The target is small ribosomal subunit protein uS9A, from eukaryotes.

Target sequence: MQSVQCFGKKGNATAVAHCKVGKGLIKVNGAPLSLVQPEILRMKVYEPILVAGADKFAGVDIRVRVSGGGHVSQIYAIRQAISKAIVAYYQKFVDEHSKAELKKALITYDRTLLVADPRRMEPKKFGGHGARARQQKSYR

Starting minibinder sequence: PSPKERMERIAEEIVDRMAEAIDAGKLTDERANELVGELKDALDEGDEENFEIVIEKIEEAIENQ

This is the structural model for those sequences.
């Protein structure tokens, strides 16, 4: 059977994605993606599917097992595992051109889908949304 | 954009920063779970003042040296 296995990691969370030929099934710890909790983080796990296109996932089944960490760590681990798995599946069983397009789309949207890089945007220049956040040490 | 949509966008950005803080060892998973719960409650209630308080609380937790 044509399959790949990829790992996503964040903090103490590890996600293992098993991607095989199938019909578009994606599950996390036995439950559909639509049931991932908490719901404010659910969009984060959908990002690989939305960015790459649902059609890229229509021919595979992906089963993810995640353990360790908390909700935030697990969500980021899951999204990385799914992203790596679909790219690896395309590289191994489809073709290099399709894989390159897929990988480019994912990286252009958010590098952390494929690379464990904690410095993705800007550090903490925002300082919150009020004037009082971290006013202390930075103002000289 | 509506106030709720603005709060949701801000929440998505702060969650990215929480994830980075977890990798850096500046935030524990247990504490992150608590803060996400507070963030969710503020969003569900539509309470903009409480939402701002929670955001500030998260930022302080991330920057606790």
């Amino acid at each position: 059977m044509q399959s790949v296995q990829c790992f996503g990691k964040k903090g103490n969370a590890t996600a293992v994605a098993h991607c095989k030929v199938g019909k578009g099934l994606i599950k996390v710890n036995g439950a559909p993606l639509s049931l991932v909790q908490p719901e404010i983080l659910r969009m984060k796990v959908y990002e690989p599917i939305l960015v790459a296109g649902a059609d890229k996932f229509a021919g595979v089944d992906i089963r993810v097992r995640v353990s360790g960490g908390g909700h935030v760590s697990q969500i980021y681990a899951i999204r990385q595992a799914i992203s790596k798995a679909i790219v690896a599946y395309y590289q191994k069983f489809v073709d290099e051109h399709s894989k390159a397009e897929l990988k480019k789309a994912l990286i252009t949207y958010d590098r952390t889908l494929l690379v464990a890089d904690p410095r993705r945007m800007e550090p903490k220049k925002f300082g919150g949304h009020g004037a009082r956040a971290r006013q202390q040490k930075s103002y000289r | 954009p509506s106030p709720k949509e603005r709060m949701e966008r801000i929440a998505e950005e702060i969650v990215d920063r929480m994830a980075e803080a977890i990798d850096a060892g500046k935030l524990t998973d247990e504490r992150a779970n608590e803060l996400v719960g507070e963030l969710k409650d503020a969003l569900d209630e539509g309470d903009e003042e409480n939402f701002e308080i929670v955001i500030e609380k998260i930022e302080e937790a991330i920057e606790n040296q």

All structures here are predicted, and every binding outcome is computed from them rather than measured.

## Design 1: position 33

The binder takes histidine in place of Asn33, a helix 2 residue that rests against target His71 and hydrogen-bonds to its backbone. Relative to the starting design, the change is predicted to destabilize the complex and is dropped. No reliable binding arrangement emerges, perhaps because the ring fits poorly where the smaller amide sat.

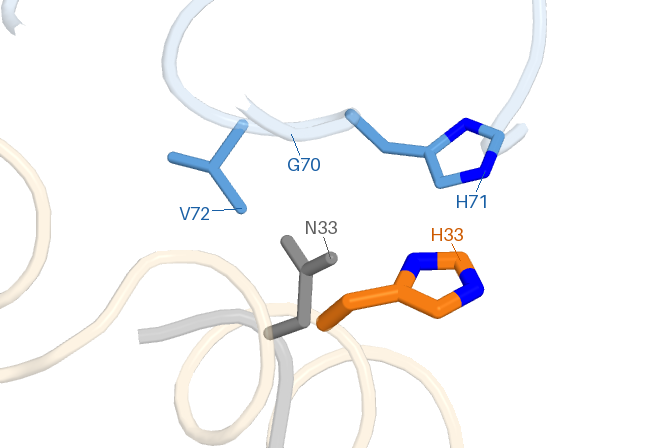
Histidine (orange) in place of binder Asn33 (gray), with target Gly70, His71 and Val72 in blue. Each close-up shows one of several predicted models, with close polar atoms joined by dashes; the text counts only contacts that most of the models share.

## Design 2: positions 13 and 32

Aspartate goes in place of binder Glu13 and arginine in place of Ala32; the originals only graze target Phe126 and Val72, respectively. The pair is predicted to destabilize the complex greatly. The binder has no dependable placement. Arginine may crowd the target, but neither change is tested alone.

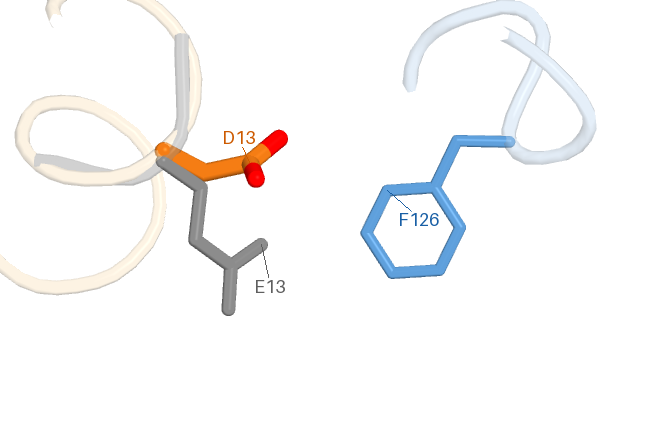
Aspartate in place of binder Glu13, overlaid on the earlier pose beside target Phe126.

## Design 3: position 17

This design has histidine in place of Arg17, which lies against target Lys124 from binder helix 1. Predicted stability is about the same, so arginine stays. His17 touches target Pro123 and Lys124, and binder Ile10, Ile14 and Ile55 meet target Phe126, while binder Lys40 leaves target Glu39. These differences apparently add up to little.

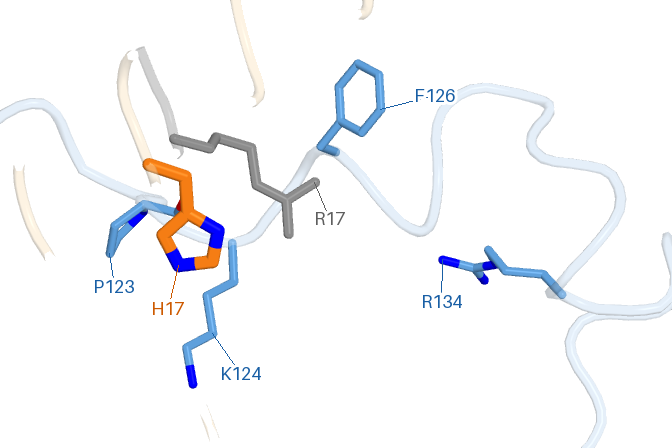
Histidine in place of binder Arg17, near target Pro123, Lys124 and Phe126.

## Design 4: position 63

Binder helix 3 receives aspartate in place of Glu63, which has no consistent target contact. The modelled complex is essentially as stable as before, and the change is not kept. Aspartate finds no steady partner either, which probably explains the indifference.

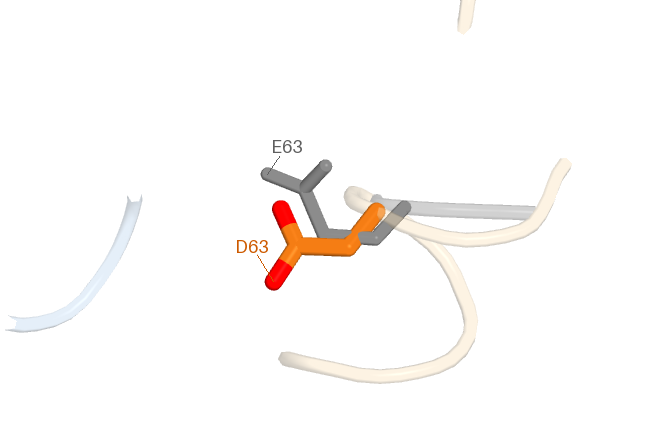
Aspartate in place of binder Glu63, with the old binder overlaid on the new pose and no target residue near enough to draw.

## Design 5: positions 17 and 20

The binder carries asparagine in place of Arg17, which touches target Lys124, and aspartate in place of Glu20, which brushes target Lys10 and Met121. Together they are predicted to stabilize the complex, making this the best design so far.

Asn17 hydrogen-bonds to the backbone of target Lys124, and Asp20 forms a salt bridge with target Lys10. The binder shifts, its Glu13 pairing with target Lys124 and its Ile10 and Glu13 meeting target Phe126. Better polar pairing may underlie the gain, though neither change can take sole credit.

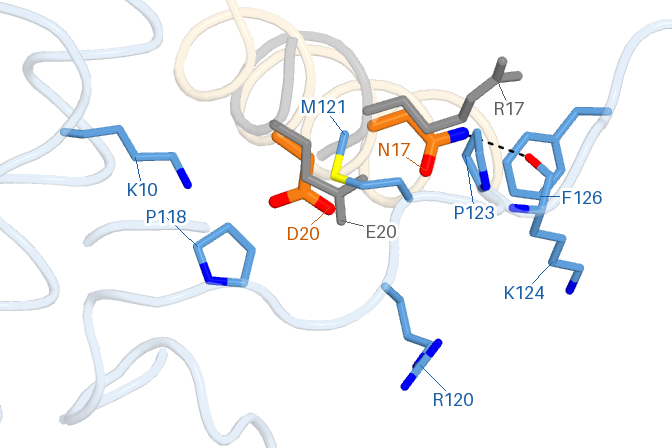
Aspartate in place of binder Glu20 and asparagine in place of Arg17, with target Lys10, Met121, Lys124 and Phe126.

## Design 6: position 33

Threonine stands in place of binder Asn33, the partner of target His71. This is predicted to destabilize the complex relative to the best design so far. Threonine keeps both the packing and the hydrogen bond, and binder Ala32 gains contact with target Val72, so the contacts do not explain the loss.

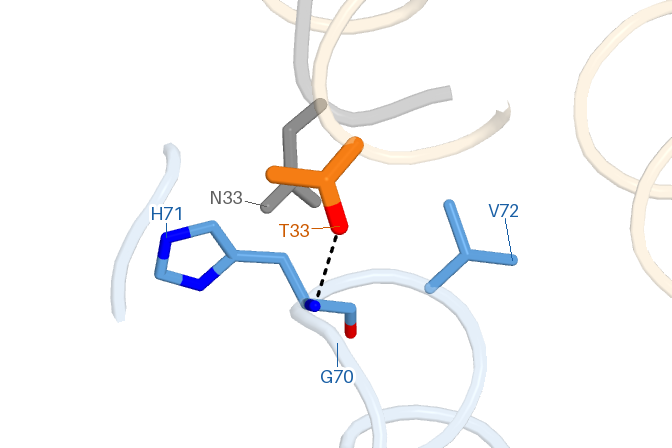
Threonine in place of binder Asn33, beside target Gly70, His71 and Val72.

## Design 7: position 56

The change is aspartate in place of Glu56, which reaches target Gly127 from binder helix 3. It leaves predicted stability about level and is set aside. The shorter side chain only skims that glycine, suggesting the contact contributes little.

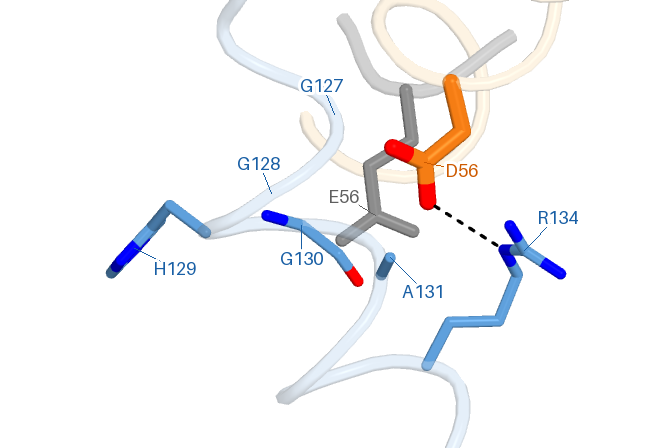
Aspartate in place of binder Glu56, near target Gly127, Gly128 and His129.

## Design 8: position 20

Isoleucine goes in place of binder Asp20, which forms a salt bridge with target Lys10. The prediction is a destabilized complex, so aspartate stays. Ile20 lies against target Arg119, Arg120 and Pro123. Binder Ile10 and Ile55 lose target Phe126, and binder Glu13 loses its bridge to target Lys124. Nonpolar packing seems a poor substitute for an acid among these basic residues.

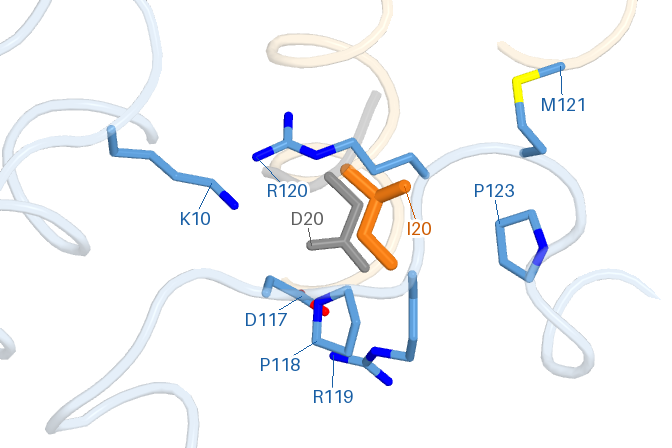
Isoleucine in place of binder Asp20, with target Lys10, Arg119, Arg120 and Pro123.

## Design 9: positions 17 and 33

The binder has valine in place of Asn17 and serine in place of Asn33, residues that hydrogen-bond to the target backbone at Lys124 and His71, respectively. A large destabilization of the complex is predicted, with no trustworthy pose. Valine's side chain cannot hydrogen-bond and serine may be too short, but their shares cannot be separated.

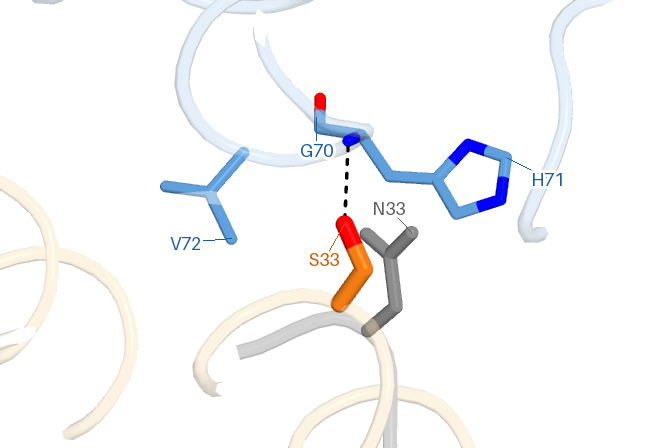
Serine in place of binder Asn33, near target Gly70, His71 and Val72.

## Design 10: position 12

Binder helix 1 takes serine in place of Glu12, whose backbone hydrogen-bonds to target Lys44. The change is predicted to stabilize the complex and is carried forward. Serine keeps that bond and adds one from its side chain to the same lysine. The short hydroxyl appears better positioned than the long acid, despite lacking its complementary charge.

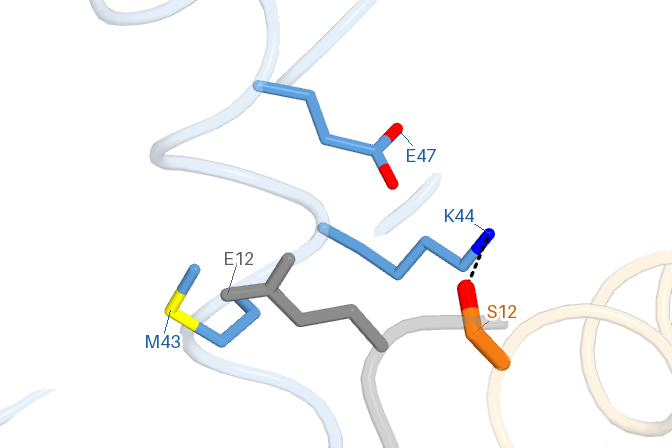
Serine in place of binder Glu12, with target Met43, Lys44 and Glu47.

## Design 11: position 29

Methionine goes in place of Asp29 on binder helix 2. The aspartate nestles against target Gly69 and Gly70, hydrogen-bonding to the Gly70 backbone and to target Ser73. The change is predicted to destabilize the complex severely. No convincing pose results, plausibly because methionine cannot reproduce the carboxylate's hydrogen bonds at the start of a target helix.

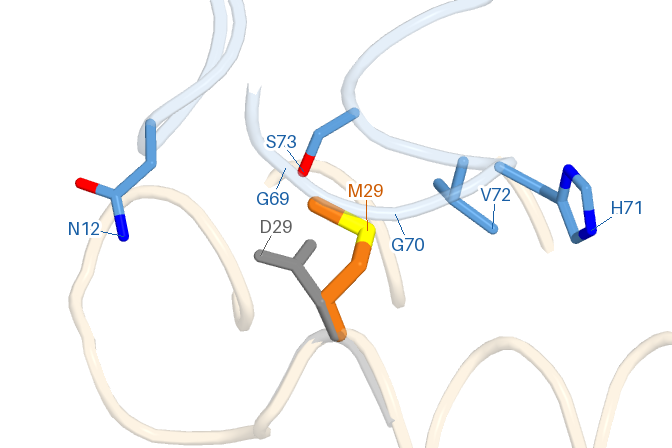
Methionine in place of binder Asp29, overlaid on the earlier pose near target Gly69, Gly70 and Ser73.

## Design 12: positions 16 and 22

The binder receives lysine in place of Asp16 and valine in place of Ile22. Asp16 bridges to target Lys44, hydrogen-bonds to target Tyr76 and sits near target Asp110; Ile22 touches target Val72. The pair is predicted to strongly destabilize the complex, and the binder's placement becomes uncertain. Repulsion between the lysines is a plausible cause, though the smaller valine may contribute.

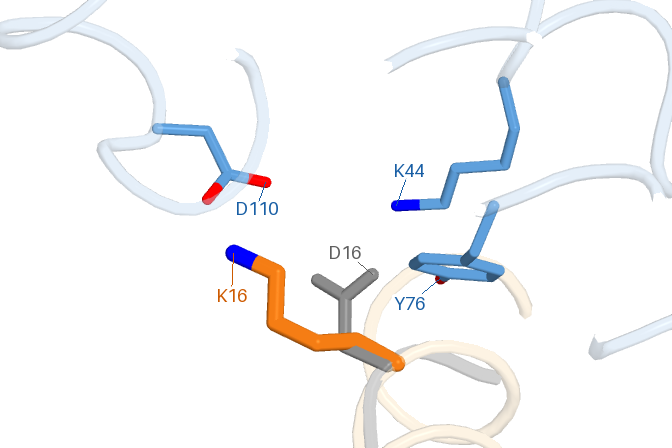
Lysine in place of binder Asp16, overlaid on the earlier pose with target Lys44, Tyr76 and Asp110.

## Design 13: position 8

Binder helix 1 has phenylalanine in place of Glu8, which makes no lasting target contact. This is predicted to stabilize the complex greatly and becomes the best design so far.

The ring lies against target Glu39 and Ile40. Binder Ala11 and Val15 now also meet that isoleucine, while binder Leu39 and Lys40 leave it. Binder Ala32 gains target Val72, and binder Ser12 loses its backbone bond to target Lys44. The likely benefit is a hydrophobic cluster around target Ile40, perhaps helped by removing an acid near target Glu39.

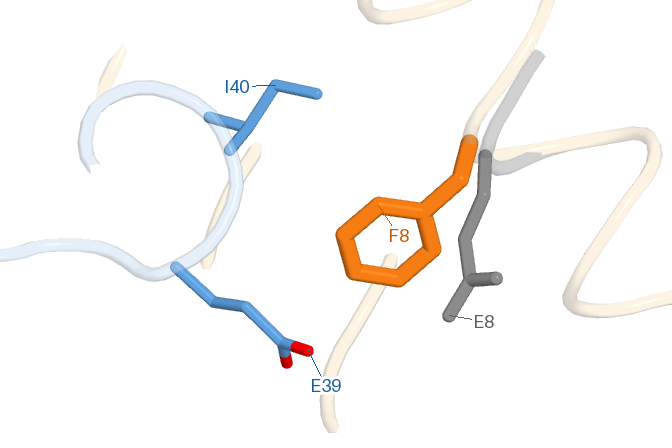
Phenylalanine in place of binder Glu8, beside target Glu39 and Ile40.

## Design 14: position 16

Histidine stands in place of binder Asp16, the partner of target Lys44 and Tyr76. The complex is predicted to be destabilized. His16 hydrogen-bonds to the tyrosine and touches both it and target Thr112, but the salt bridge is gone, a probable cause of the loss. The binder also shifts, its Val15 leaving target Ile40 and its Ala32 and Val36 leaving target Val72.

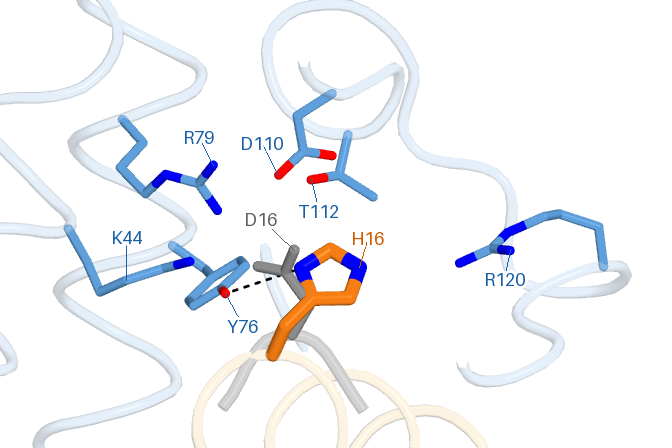
Histidine in place of binder Asp16, with target Lys44, Tyr76 and Thr112.

## Design 15: position 16

Glutamate goes in place of binder Asp16, which bonds to target Lys44 and Tyr76. The change is predicted to destabilize the complex sharply. Glu16 loses both partners yet stays near the like charge of target Asp110. Binder Ala32 and Val36 lose target Val72, although binder Glu52 gains target His129. Charge alone seems insufficient: one extra methylene probably misplaces the carboxylate.

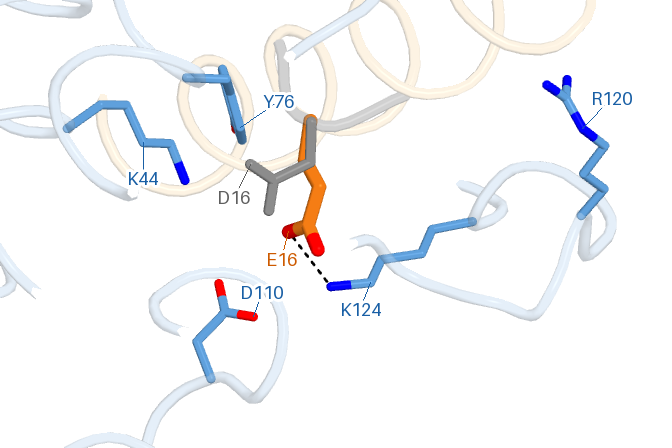
Glutamate in place of binder Asp16, near target Lys44, Tyr76 and Asp110.

## Design 16: positions 43 and 59

The binder carries phenylalanine in place of Leu43, which grazes target Ile40, and leucine in place of Glu59, which touches target Lys125 and hydrogen-bonds to the target backbone at Phe126 and Gly127. Together they are predicted to greatly destabilize the complex.

Phe43 meets target Ile40 and Leu59 meets target Phe126, without those hydrogen bonds. The pose moves, bringing binder Asp44 near the like-charged target Glu39 and breaking the bond from binder Ser12 to target Lys44. Lost polar anchoring, added bulk or both could be responsible.

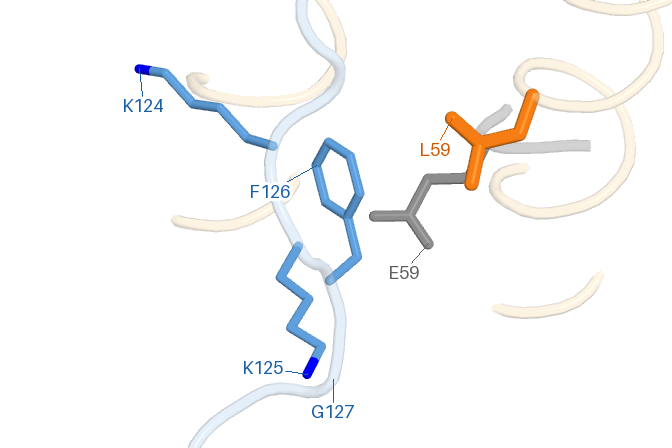
Leucine in place of binder Glu59, with target Lys125, Phe126 and Gly127.

## Design 17: position 23

Threonine goes in place of binder Asp23, which forms a salt bridge with target Lys10 and hydrogen-bonds to the backbone of target Gly11. Predicted to destabilize the complex, the change is dropped. Threonine hardly reaches either residue, and the shifted binder loses some packing on target Ile40 and Val72. The acid probably anchors this end of helix 1.

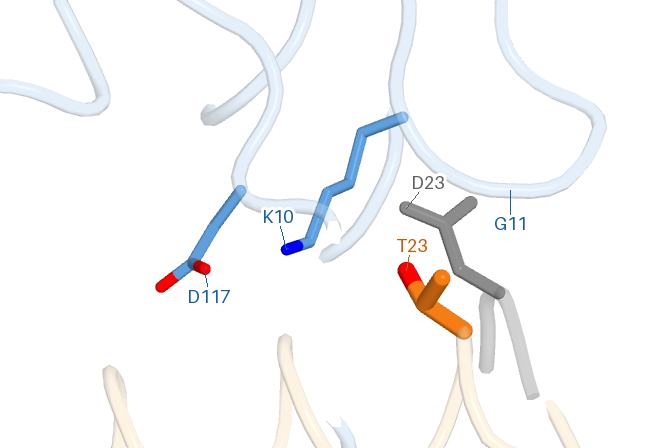
Threonine in place of binder Asp23, near target Lys10, Gly11 and Asp117.

## The best design overall

Design 13 ranks highest, with a predicted complex far more stable than the starting one. It has phenylalanine in place of Glu8, serine in place of Glu12, asparagine in place of Arg17 and aspartate in place of Glu20.

Final sequence: PSPKERMFRIASEIVDNMADAIDAGKLTDERANELVGELKDALDEGDEENFEIVIEKIEEAIENQ

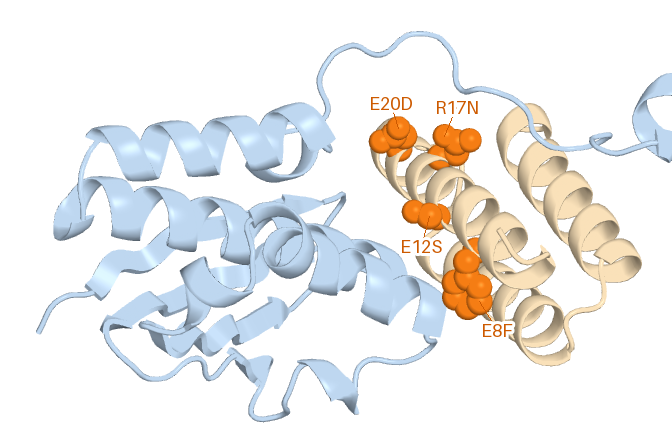
The final complex, with the target pale blue, the binder pale orange and side chains that differ from the start as orange spheres.

## What the predictions favor

Along binder helix 1, the predictions favor a large hydrophobic residue such as Phe8 over target Ile40 and a small hydroxyl, Ser12, beside target Lys44. They favor aspartate at binder position 16 for target Lys44 and Tyr76, and at positions 20 and 23 for target Lys10. Binder Asn17 is supported only in combination with Asp20.

On helix 2, they favor binder Asp29 against target Gly70 and Ser73, and asparagine at position 33, although it shows no steady contact in the final model. Nonpolar binder Ile22, Ala32 and Val36 cover target Val72. On helix 3, binder Glu59 holds the target backbone at Phe126 and Gly127, while positions 56 and 63 tolerate a shorter acid in the designs tested.

The changes to avoid are swapping the anchoring aspartates for uncharged side chains, lengthening the acid at position 16, and adding hydrophobic bulk at the cost of a salt bridge or hydrogen bonds to the target backbone.